# Side-chain swaps in a minibinder against a predicted phosphatase

The target is a predicted phosphatase from Faecalitalea cylindroides, possibly just one domain of it. Its binding site combines a strand running from Phe5 to Phe9, a helix bearing Val95, Thr98 and Leu102, and neighbouring strands and loops.

Target sequence: MKKDFCLIFDMDGTLWDATGSILNSANEVLEKEKGWKDYLDLDTLRRVMGLEIEEIANIYFPELEQEEKMDLIYKVMDNENLYLSKHGGILYPNVESTLQILSQKYDLMIVTNAQEGYTDAMYQSHGLKKYFTDELTYGETMKPKGQTFL

The 73-residue binder pairs its first strand with that target strand and packs helices around it.

Starting binder: SLKELIEKLIEEAKEVVENGVVLIAARQEGKTIIVRLLVFKDKDEALEFIKKHGSISKANEDNPIPIEASASQ

Co-folded model of the target and the binder:
């Protein structure tokens, strides 16, 4: 019963578009903490995807003092996985049906450079875990680019 | 469809290797679907590639079997 290929899917951009939900999660925290309504936009979020957390804080909050911007960015990041696990992203068209059919013929895995818990958030919100046999970890210390894998 | 493109590219990969590991990145832009596959002989090779380049979506020209297909829906 050995399958001839293992398929490893990229996550963001391939399986789902989570940028809207990530943006909403961040702005939710910023409104709660600072009263800033719709402070971040998609262009800013796209520029920081994959950057380290301090770089993100510098871009998001250039006029805050260092201690305050770091406190705020950690609160933003703490909310992200929880928000995604509840609200999900937007699956691209035919993603689930494709995974369902391919998982019958191949072992499927996910690879991503996001933080711990990110793939679990998609699994929980969209019910996709059943199609995957494992996750491929980047291995050693990928510096936090807003994300780390197991 | 996304499935049809992936299966087409896997069949092309089977003409080069008997089995292996396939990294898949797709982009759906409007009605156009673009799928890119990178084929490796095993997970260790695929993992090493990912560590070196950081992501599948930023894969470069030096892929072992860089194949791509697109379709409109």
């Amino acid at each position: 019963m050995k399958k001839d290929f293992c398929l490893i899917f990229d996550m963001d951009g391939t399986l789902w578009d989570a940028t809207g939900s990530i943006l909403n999660s961040a702005n939710e925290v910023l409104e709660k903490e600072k009263g800033w309504k719709d402070y971040l936009d998609l262009d800013t979020l796209r520029r920081v995807m994959g950057l380290e957390i301090e770089e993100i804080a510098n871009i998001y909050f250039p006029e805050l003092e260092q201690e305050e911007k770091m406190d705020l960015i950690y609160k933003v990041m703490d909310n992200e996985n929880l928000y995604l696990s509840k609200h999900g992203g937007i699956l691209y068209p035919n993603v689930e049906s494709t995974l369902q059919i391919l998982s019958q013929k191949y072992d499927l895995m996910i690879v991503t450079n996001a933080q711990e818990g990110y793939t679990d958030a998609m699994y929980q919100s969209h019910g996709l875990k059943k199609y995957f046999t494992d996750e491929l970890t980047y291995g050693e210390t990928m510096k936090p680019k807003g994300q780390t894998f197991l | 469809s996304l499935k049809e493109l992936i299966e087409k590219l896997i069949e092309e990969a089977k003409e080069v290797v008997e089995n292996g590991v396939v990294l898949i990145a797709a982009r759906q832009e409007g009605k156009t679907i673009i799928v890119r596959l990178l084929v490796f002989k095993d997970k260790d090779e695929a993992l090493e590639f990912i560590k070196k380049h950081g992501s599948i979506s930023k894969a470069n020209e030096d892929n072992p079997i860089p194949i791509e297909a697109s379709a409109s829906q």

All structures and binding outcomes here are computed, not measured. Each candidate makes two swaps in the running best, initially the starting binder.

## Lysine 3 to leucine, serine 57 to arginine

In the binder's first helix, Lys3 touches target Thr98 and Ile101; in its third, Ser57 grazes target Asp10. These swaps would impair recognition: true?

Result: Not true; predicted recognition improves, and this becomes the running best. Leu3 adds target Leu102, while Arg57 forms a salt bridge with target Asp10 and hydrogen bonds to Asp12, Gly13 and Thr14. Both nonpolar packing and charge pairing may help.

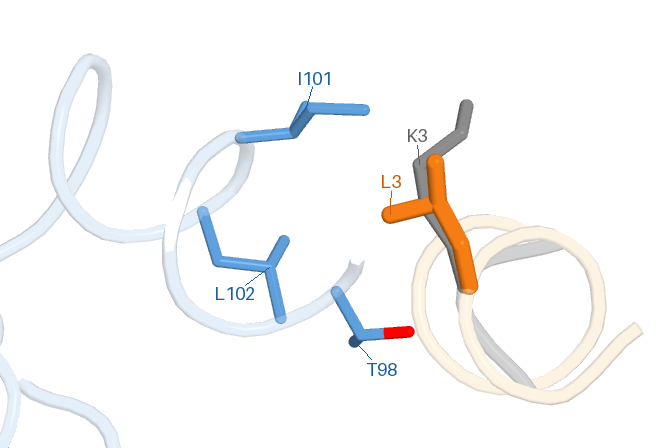
Lysine 3 (gray) to leucine (orange), beside target Thr98, Ile101 and Leu102 (blue). The close-ups each come from a single predicted structure, whose polar contacts are dashed; the description keeps to bonds found in a majority of the models.

## Isoleucine 6 to tryptophan, valine 21 to leucine

First-helix Ile6 rests against target Phe9 and Leu102, and strand residue Val21 against target Ile8. With these swaps, would the binder hold on more firmly?

Result: No, far less firmly in the prediction. No reliable bound arrangement emerges, so contacts cannot explain it, though tryptophan may be too bulky.

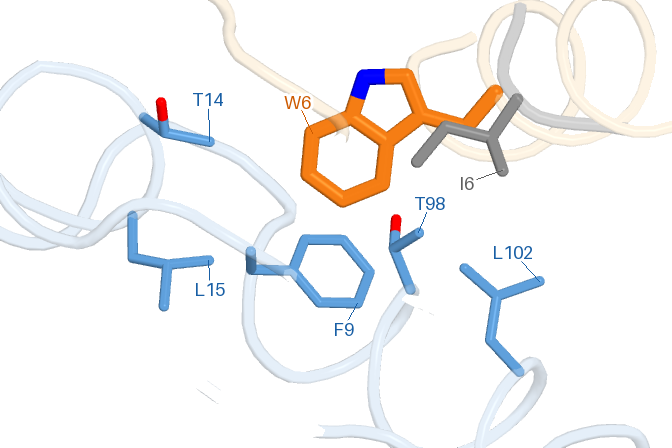
Isoleucine 6 to tryptophan, near target Phe9 and Leu102.

## Leucine 2 to methionine, glutamine 28 to tyrosine

First-helix Leu2 touches target Val95 and Thr98; strand residue Gln28 brushes target Tyr92 and Pro93. Should we expect binding to stay intact, or change?

Result: Change, for the better, as modelled; both swaps join the running best. Met2 keeps leucine's partners. Tyr28 lies against target Gly13, Thr14 and Tyr92 and hydrogen bonds to Thr14's backbone, a plausible but unisolated source of the gain.

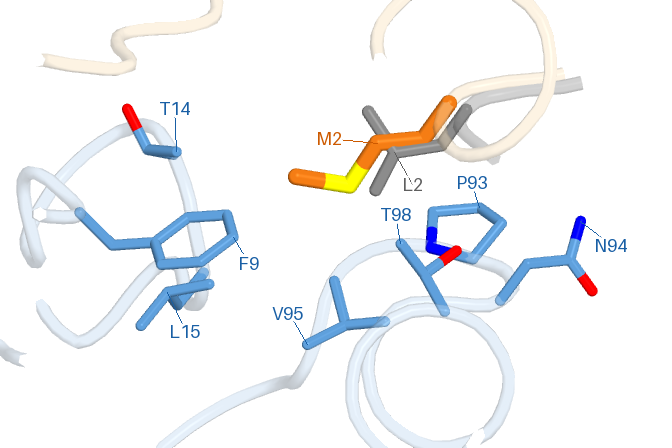
Leucine 2 to methionine, near target Val95 and Thr98.

## Glutamate 18 to lysine, isoleucine 50 to valine

The binder's loop residue Glu18 skims target Asp4 and Phe5; second-helix Ile50 meets target Val111 and Tyr138. Does this candidate outperform the running best?

Result: No, it is predicted to underperform. Both positions keep their partners, but binder Ile56 loses target Ile8 and Phe9. The smaller valine may loosen nearby packing.

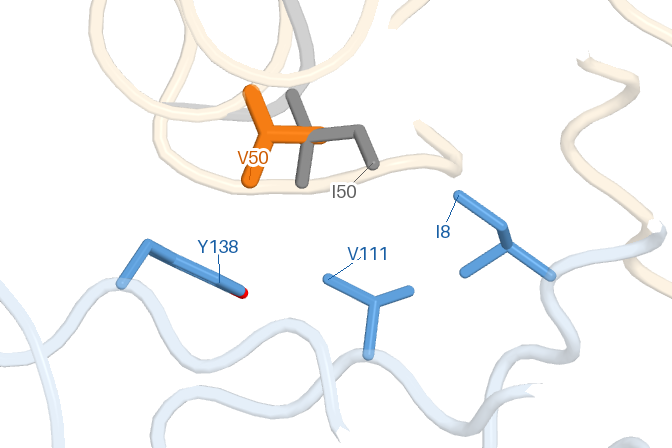
Isoleucine 50 to valine, near target Val111 and Tyr138.

## Isoleucine 50 to valine, lysine 51 to phenylalanine

Both second-helix residues touch target Tyr138, and Ile50 also reaches target Val111. Are these swaps likely to strengthen binding?

Result: No, they are expected to weaken it. Phe51 keeps Tyr138 and adds a backbone hydrogen bond, but Val50 scarcely reaches its partners, again suggesting that valine is too small.

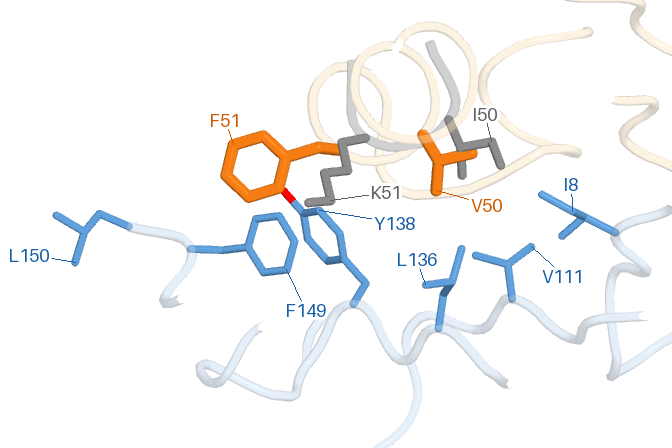
Lysine 51 to phenylalanine and isoleucine 50 to valine, near target Val111 and Tyr138.

## Methionine 2 to glutamine, asparagine 19 to aspartate

Binder Met2 covers target Val95 and Thr98, and loop residue Asn19 touches target Asp4. What's the predicted effect on binding?

Result: Negative, strongly so. Gln2 makes only glancing contacts, and Asp19 stays against Asp4. Polarity on a greasy patch and neighbouring negative charges could both hurt.

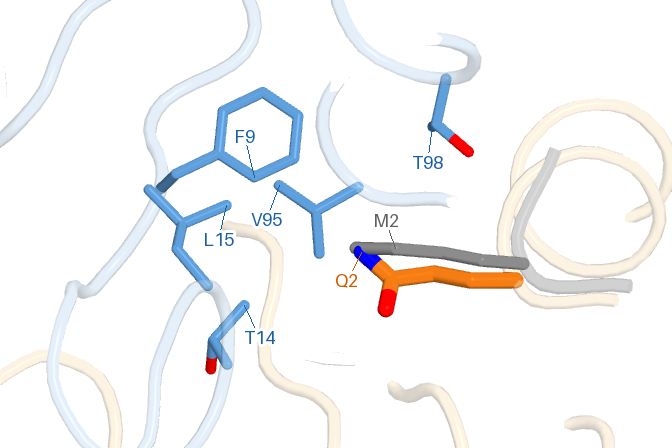
Methionine 2 to glutamine, near target Thr14, Val95 and Thr98.

## Tyrosine 28 to phenylalanine, lysine 51 to leucine

Binder Tyr28 engages target Gly13, Thr14 and Tyr92, while Lys51 leans on target Tyr138. These swaps would impair recognition: true?

Result: True, modelled recognition suffers. Leu51 adds target Met142, but Phe28 keeps only Tyr92. Without a hydroxyl, the ring cannot hydrogen bond to Thr14, which probably contributes.

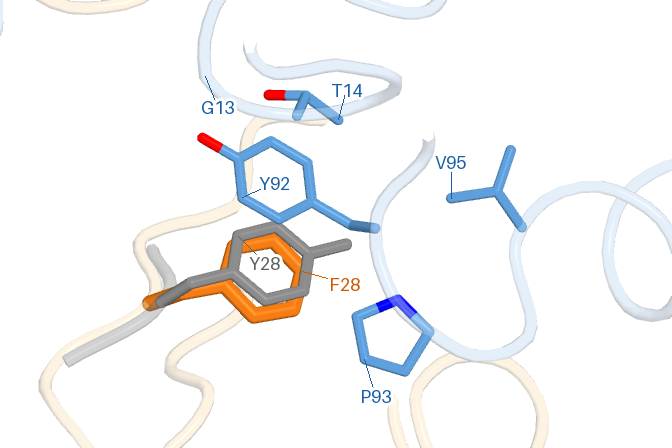
Tyrosine 28 to phenylalanine, near target Gly13, Thr14 and Tyr92.

## Glutamate 18 to aspartate, isoleucine 50 to phenylalanine

Binder Glu18 hardly reaches target Asp4 and Phe5, whereas Ile50 sits against target Val111 and Tyr138. Would these swaps give a firmer hold?

Result: No, the computed hold is looser. Asp18 remains peripheral, and Phe50 trades Tyr138 for target Thr112 and Asn113. Binder Ile56 loses target Ile8 and Phe9, so the ring may disturb the local fit.

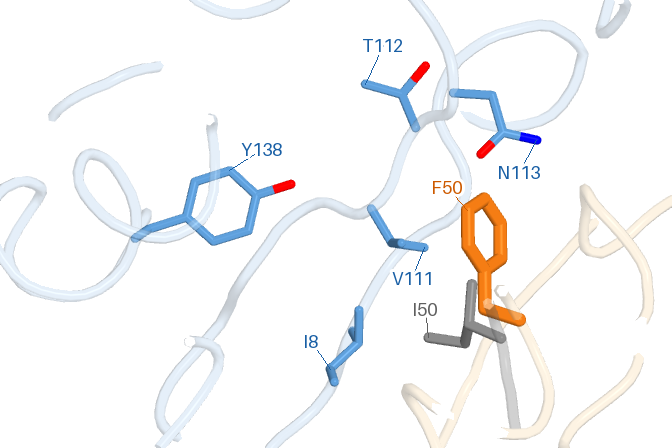
Isoleucine 50 to phenylalanine, near target Val111, Thr112, Asn113 and Tyr138.

## Lysine 14 to tyrosine, tyrosine 28 to glutamate

First-helix Lys14 forms a salt bridge with target Asp4 and touches Phe5; binder Tyr28 spans target Gly13, Thr14 and Tyr92. Should binding stay intact, or change?

Result: It is predicted to change, much for the worse. Tyr14 keeps Phe5 but loses the salt bridge, and Glu28 shifts to target Pro93 and Asn94. Binder Gly20 also loses a backbone bond to Asp4, suggesting the strand loosens at both ends.

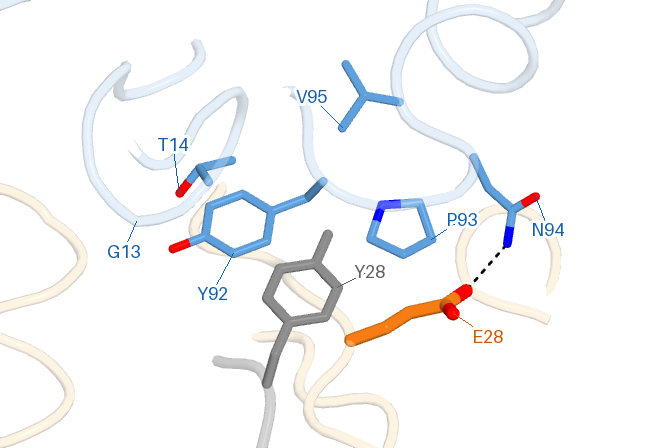
Tyrosine 28 to glutamate, near target Tyr92, Pro93 and Asn94.

## Leucine 3 to valine, leucine 47 to alanine

Binder Leu3 contacts target Thr98, Ile101 and Leu102; second-helix Leu47 grazes target Ile8, Met109, Val111 and Leu136. Is it fair to say this candidate beats the running best?

Result: No, its predicted binding falls short. Ala47 settles against Leu136, but Val3 loses Leu102, perhaps for lack of reach.

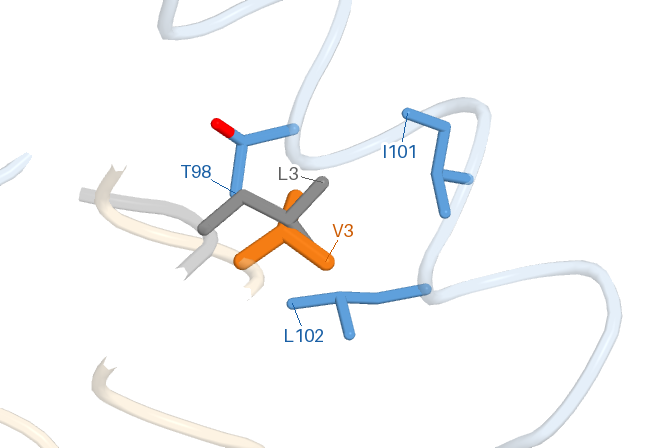
Leucine 3 to valine, near target Thr98, Ile101 and Leu102.

## Tyrosine 28 to phenylalanine, arginine 57 to glutamate

Both binder residues hydrogen bond to target Thr14, and Arg57 pairs with target Asp10. Is stronger binding likely?

Result: No, it is expected to be far weaker. Phe28 touches only target Tyr92 and Pro93, and Glu57 puts a negative charge near Asp10. Repulsion probably compounds the lost hydrogen bonds.

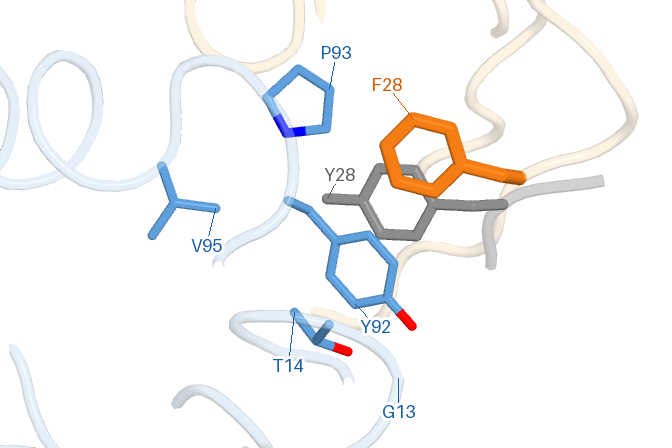
Tyrosine 28 to phenylalanine, near target Thr14, Tyr92 and Pro93.

## Methionine 2 to isoleucine, tyrosine 28 to leucine

Binder Met2 lies on target Val95 and Thr98, and Tyr28 on target Gly13, Thr14 and Tyr92. What's the modelled effect on binding?

Result: Negative. Ile2 retains only Thr98, and Leu28 finds no lasting contact. Being nonpolar is apparently not enough without a matching shape.

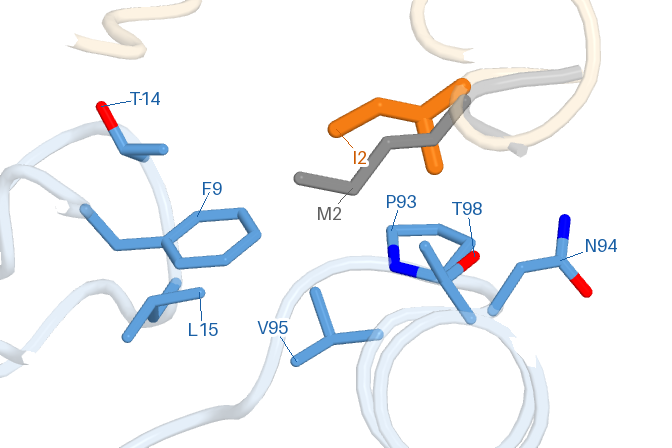
Methionine 2 to isoleucine, near target Val95 and Thr98.

## Alanine 25 to isoleucine, lysine 51 to valine

On the binder's strand, Ala25 brushes target Asp10 and Thr14, while second-helix Lys51 meets target Tyr138. These swaps would impair recognition: true?

Result: True, according to the prediction. Both positions keep their contacts, leaving no direct explanation. Nearby, binder Gly54 loses its bond to target Asn113; valine, a poor helix former, might shift this region.

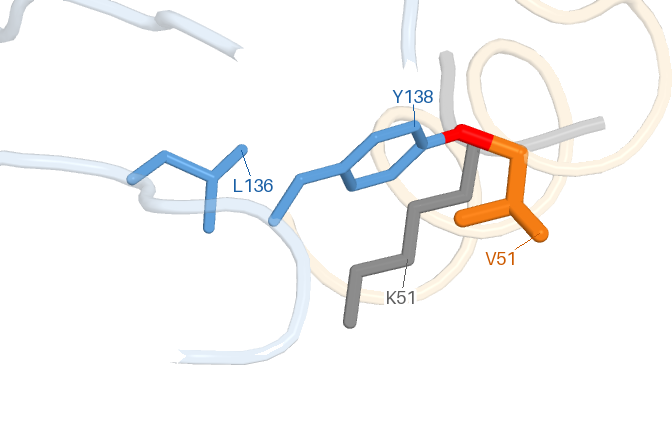
Lysine 51 to valine, near target Leu136 and Tyr138.

## Methionine 2 to leucine, arginine 57 to serine

Binder Met2 touches target Val95 and Thr98; Arg57 grips the target loop from Asp10 to Thr14. Would restoring both starting residues tighten the hold?

Result: No, the predicted hold slackens. Leu2 keeps both partners, but Ser57 merely grazes Asp10, making arginine's lost bonds the likelier cause.

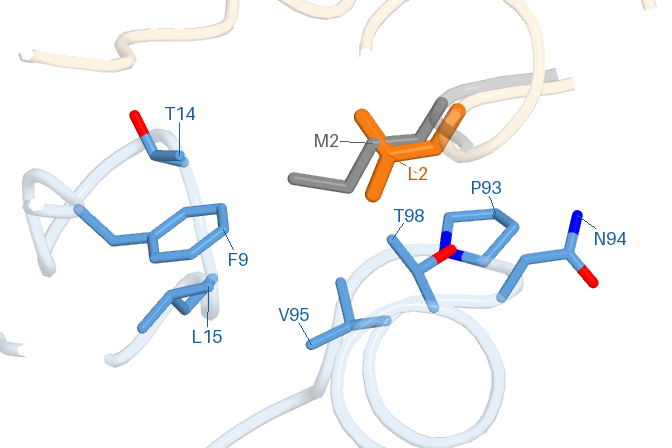
Methionine 2 to leucine, near target Val95 and Thr98.

## Isoleucine 24 to tyrosine, arginine 57 to glutamate

Strand residue Ile24 nestles against target Leu7 and Phe9, with backbone bonds to Ile8 and Asp10. Binder Arg57 also pairs with Asp10. Should we expect binding to change?

Result: Yes, computed binding becomes far worse. Tyr24 touches target Phe9 and Thr14 but loses Leu7 and the Asp10 bond, while Glu57 has no stable partner. Crowding and charge mismatch may both contribute.

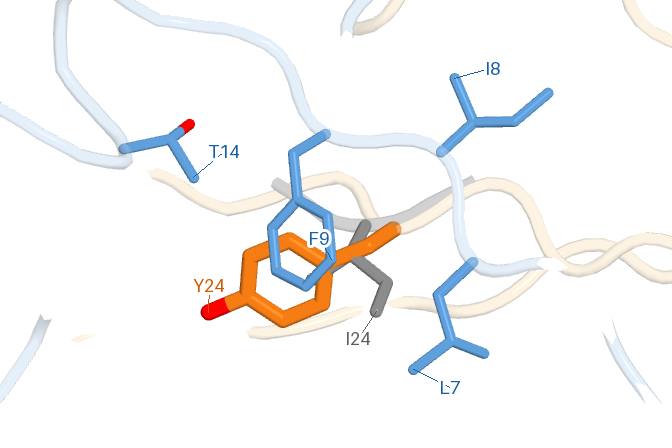
Isoleucine 24 to tyrosine, near target Leu7, Ile8, Phe9 and Thr14.

## Methionine 2 to valine, alanine 26 to valine

Binder Met2 rests on target Val95 and Thr98; strand residue Ala26 touches target Thr14 and bonds to it through the backbone. Does this candidate outperform the running best?

Result: No, it is modelled to underperform. Val2 only skims Thr98, Val26 loses the hydrogen bond, and binder Arg57 loses its salt bridge. Valine may be too short at position 2 and too bulky at 26.

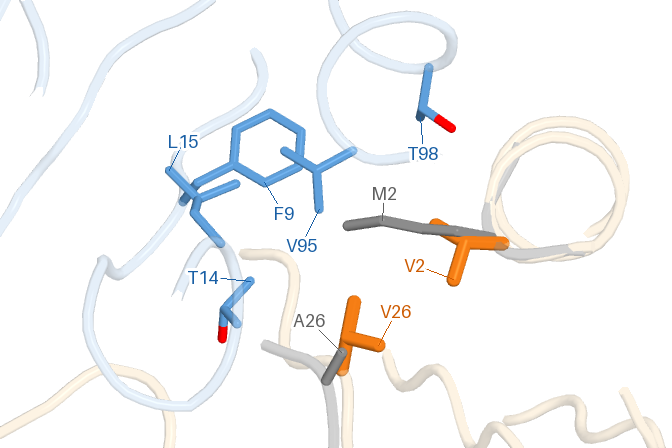
Methionine 2 to valine and alanine 26 to valine, near target Thr14, Val95 and Thr98.

## What this target wants

The overall best carries lysine 3 to leucine, serine 57 to arginine, leucine 2 to methionine and glutamine 28 to tyrosine. It is predicted to bind far better than the start, with a confidently modelled interface.

Final binder: SMLELIEKLIEEAKEVVENGVVLIAARYEGKTIIVRLLVFKDKDEALEFIKKHGSIRKANEDNPIPIEASASQ

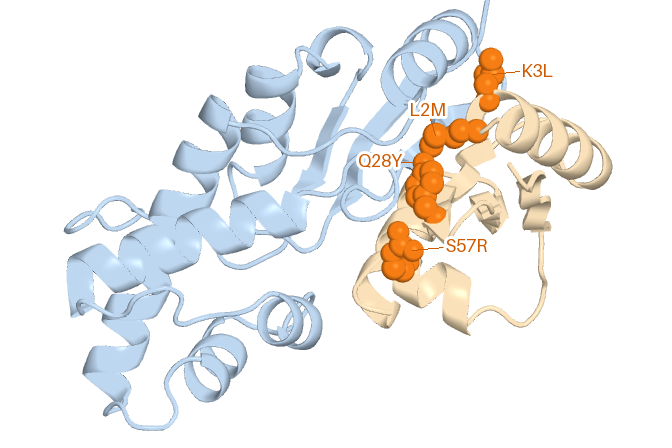
The final complex, with the target pale blue, the binder pale orange and changed side chains as orange spheres.

Because swaps came in pairs, individual preferences are inferences. The predictions favor a binder strand paired to the target through Gly20, Val22 and Ile24, alongside nonpolar Met2, Leu3, Ile6 and Ile10. Medium-sized Ile50 suits target Val111 and Tyr138, and many weaker candidates lose binder Ile56's packing against the target strand.

They also favor hydrogen bond donors, Tyr28 and Arg57, facing the target's Asp10 to Thr14 loop, and complementary charges: binder Arg57, Lys14 and Glu7 opposite target Asp10, Asp4 and Lys105, respectively.

On the binder, the predictions argue against glutamate or serine at 57, replacing tyrosine at 28, polar or beta-branched residues at 2, valine at 3 or 50, and aromatic rings at 6, 24 or 50.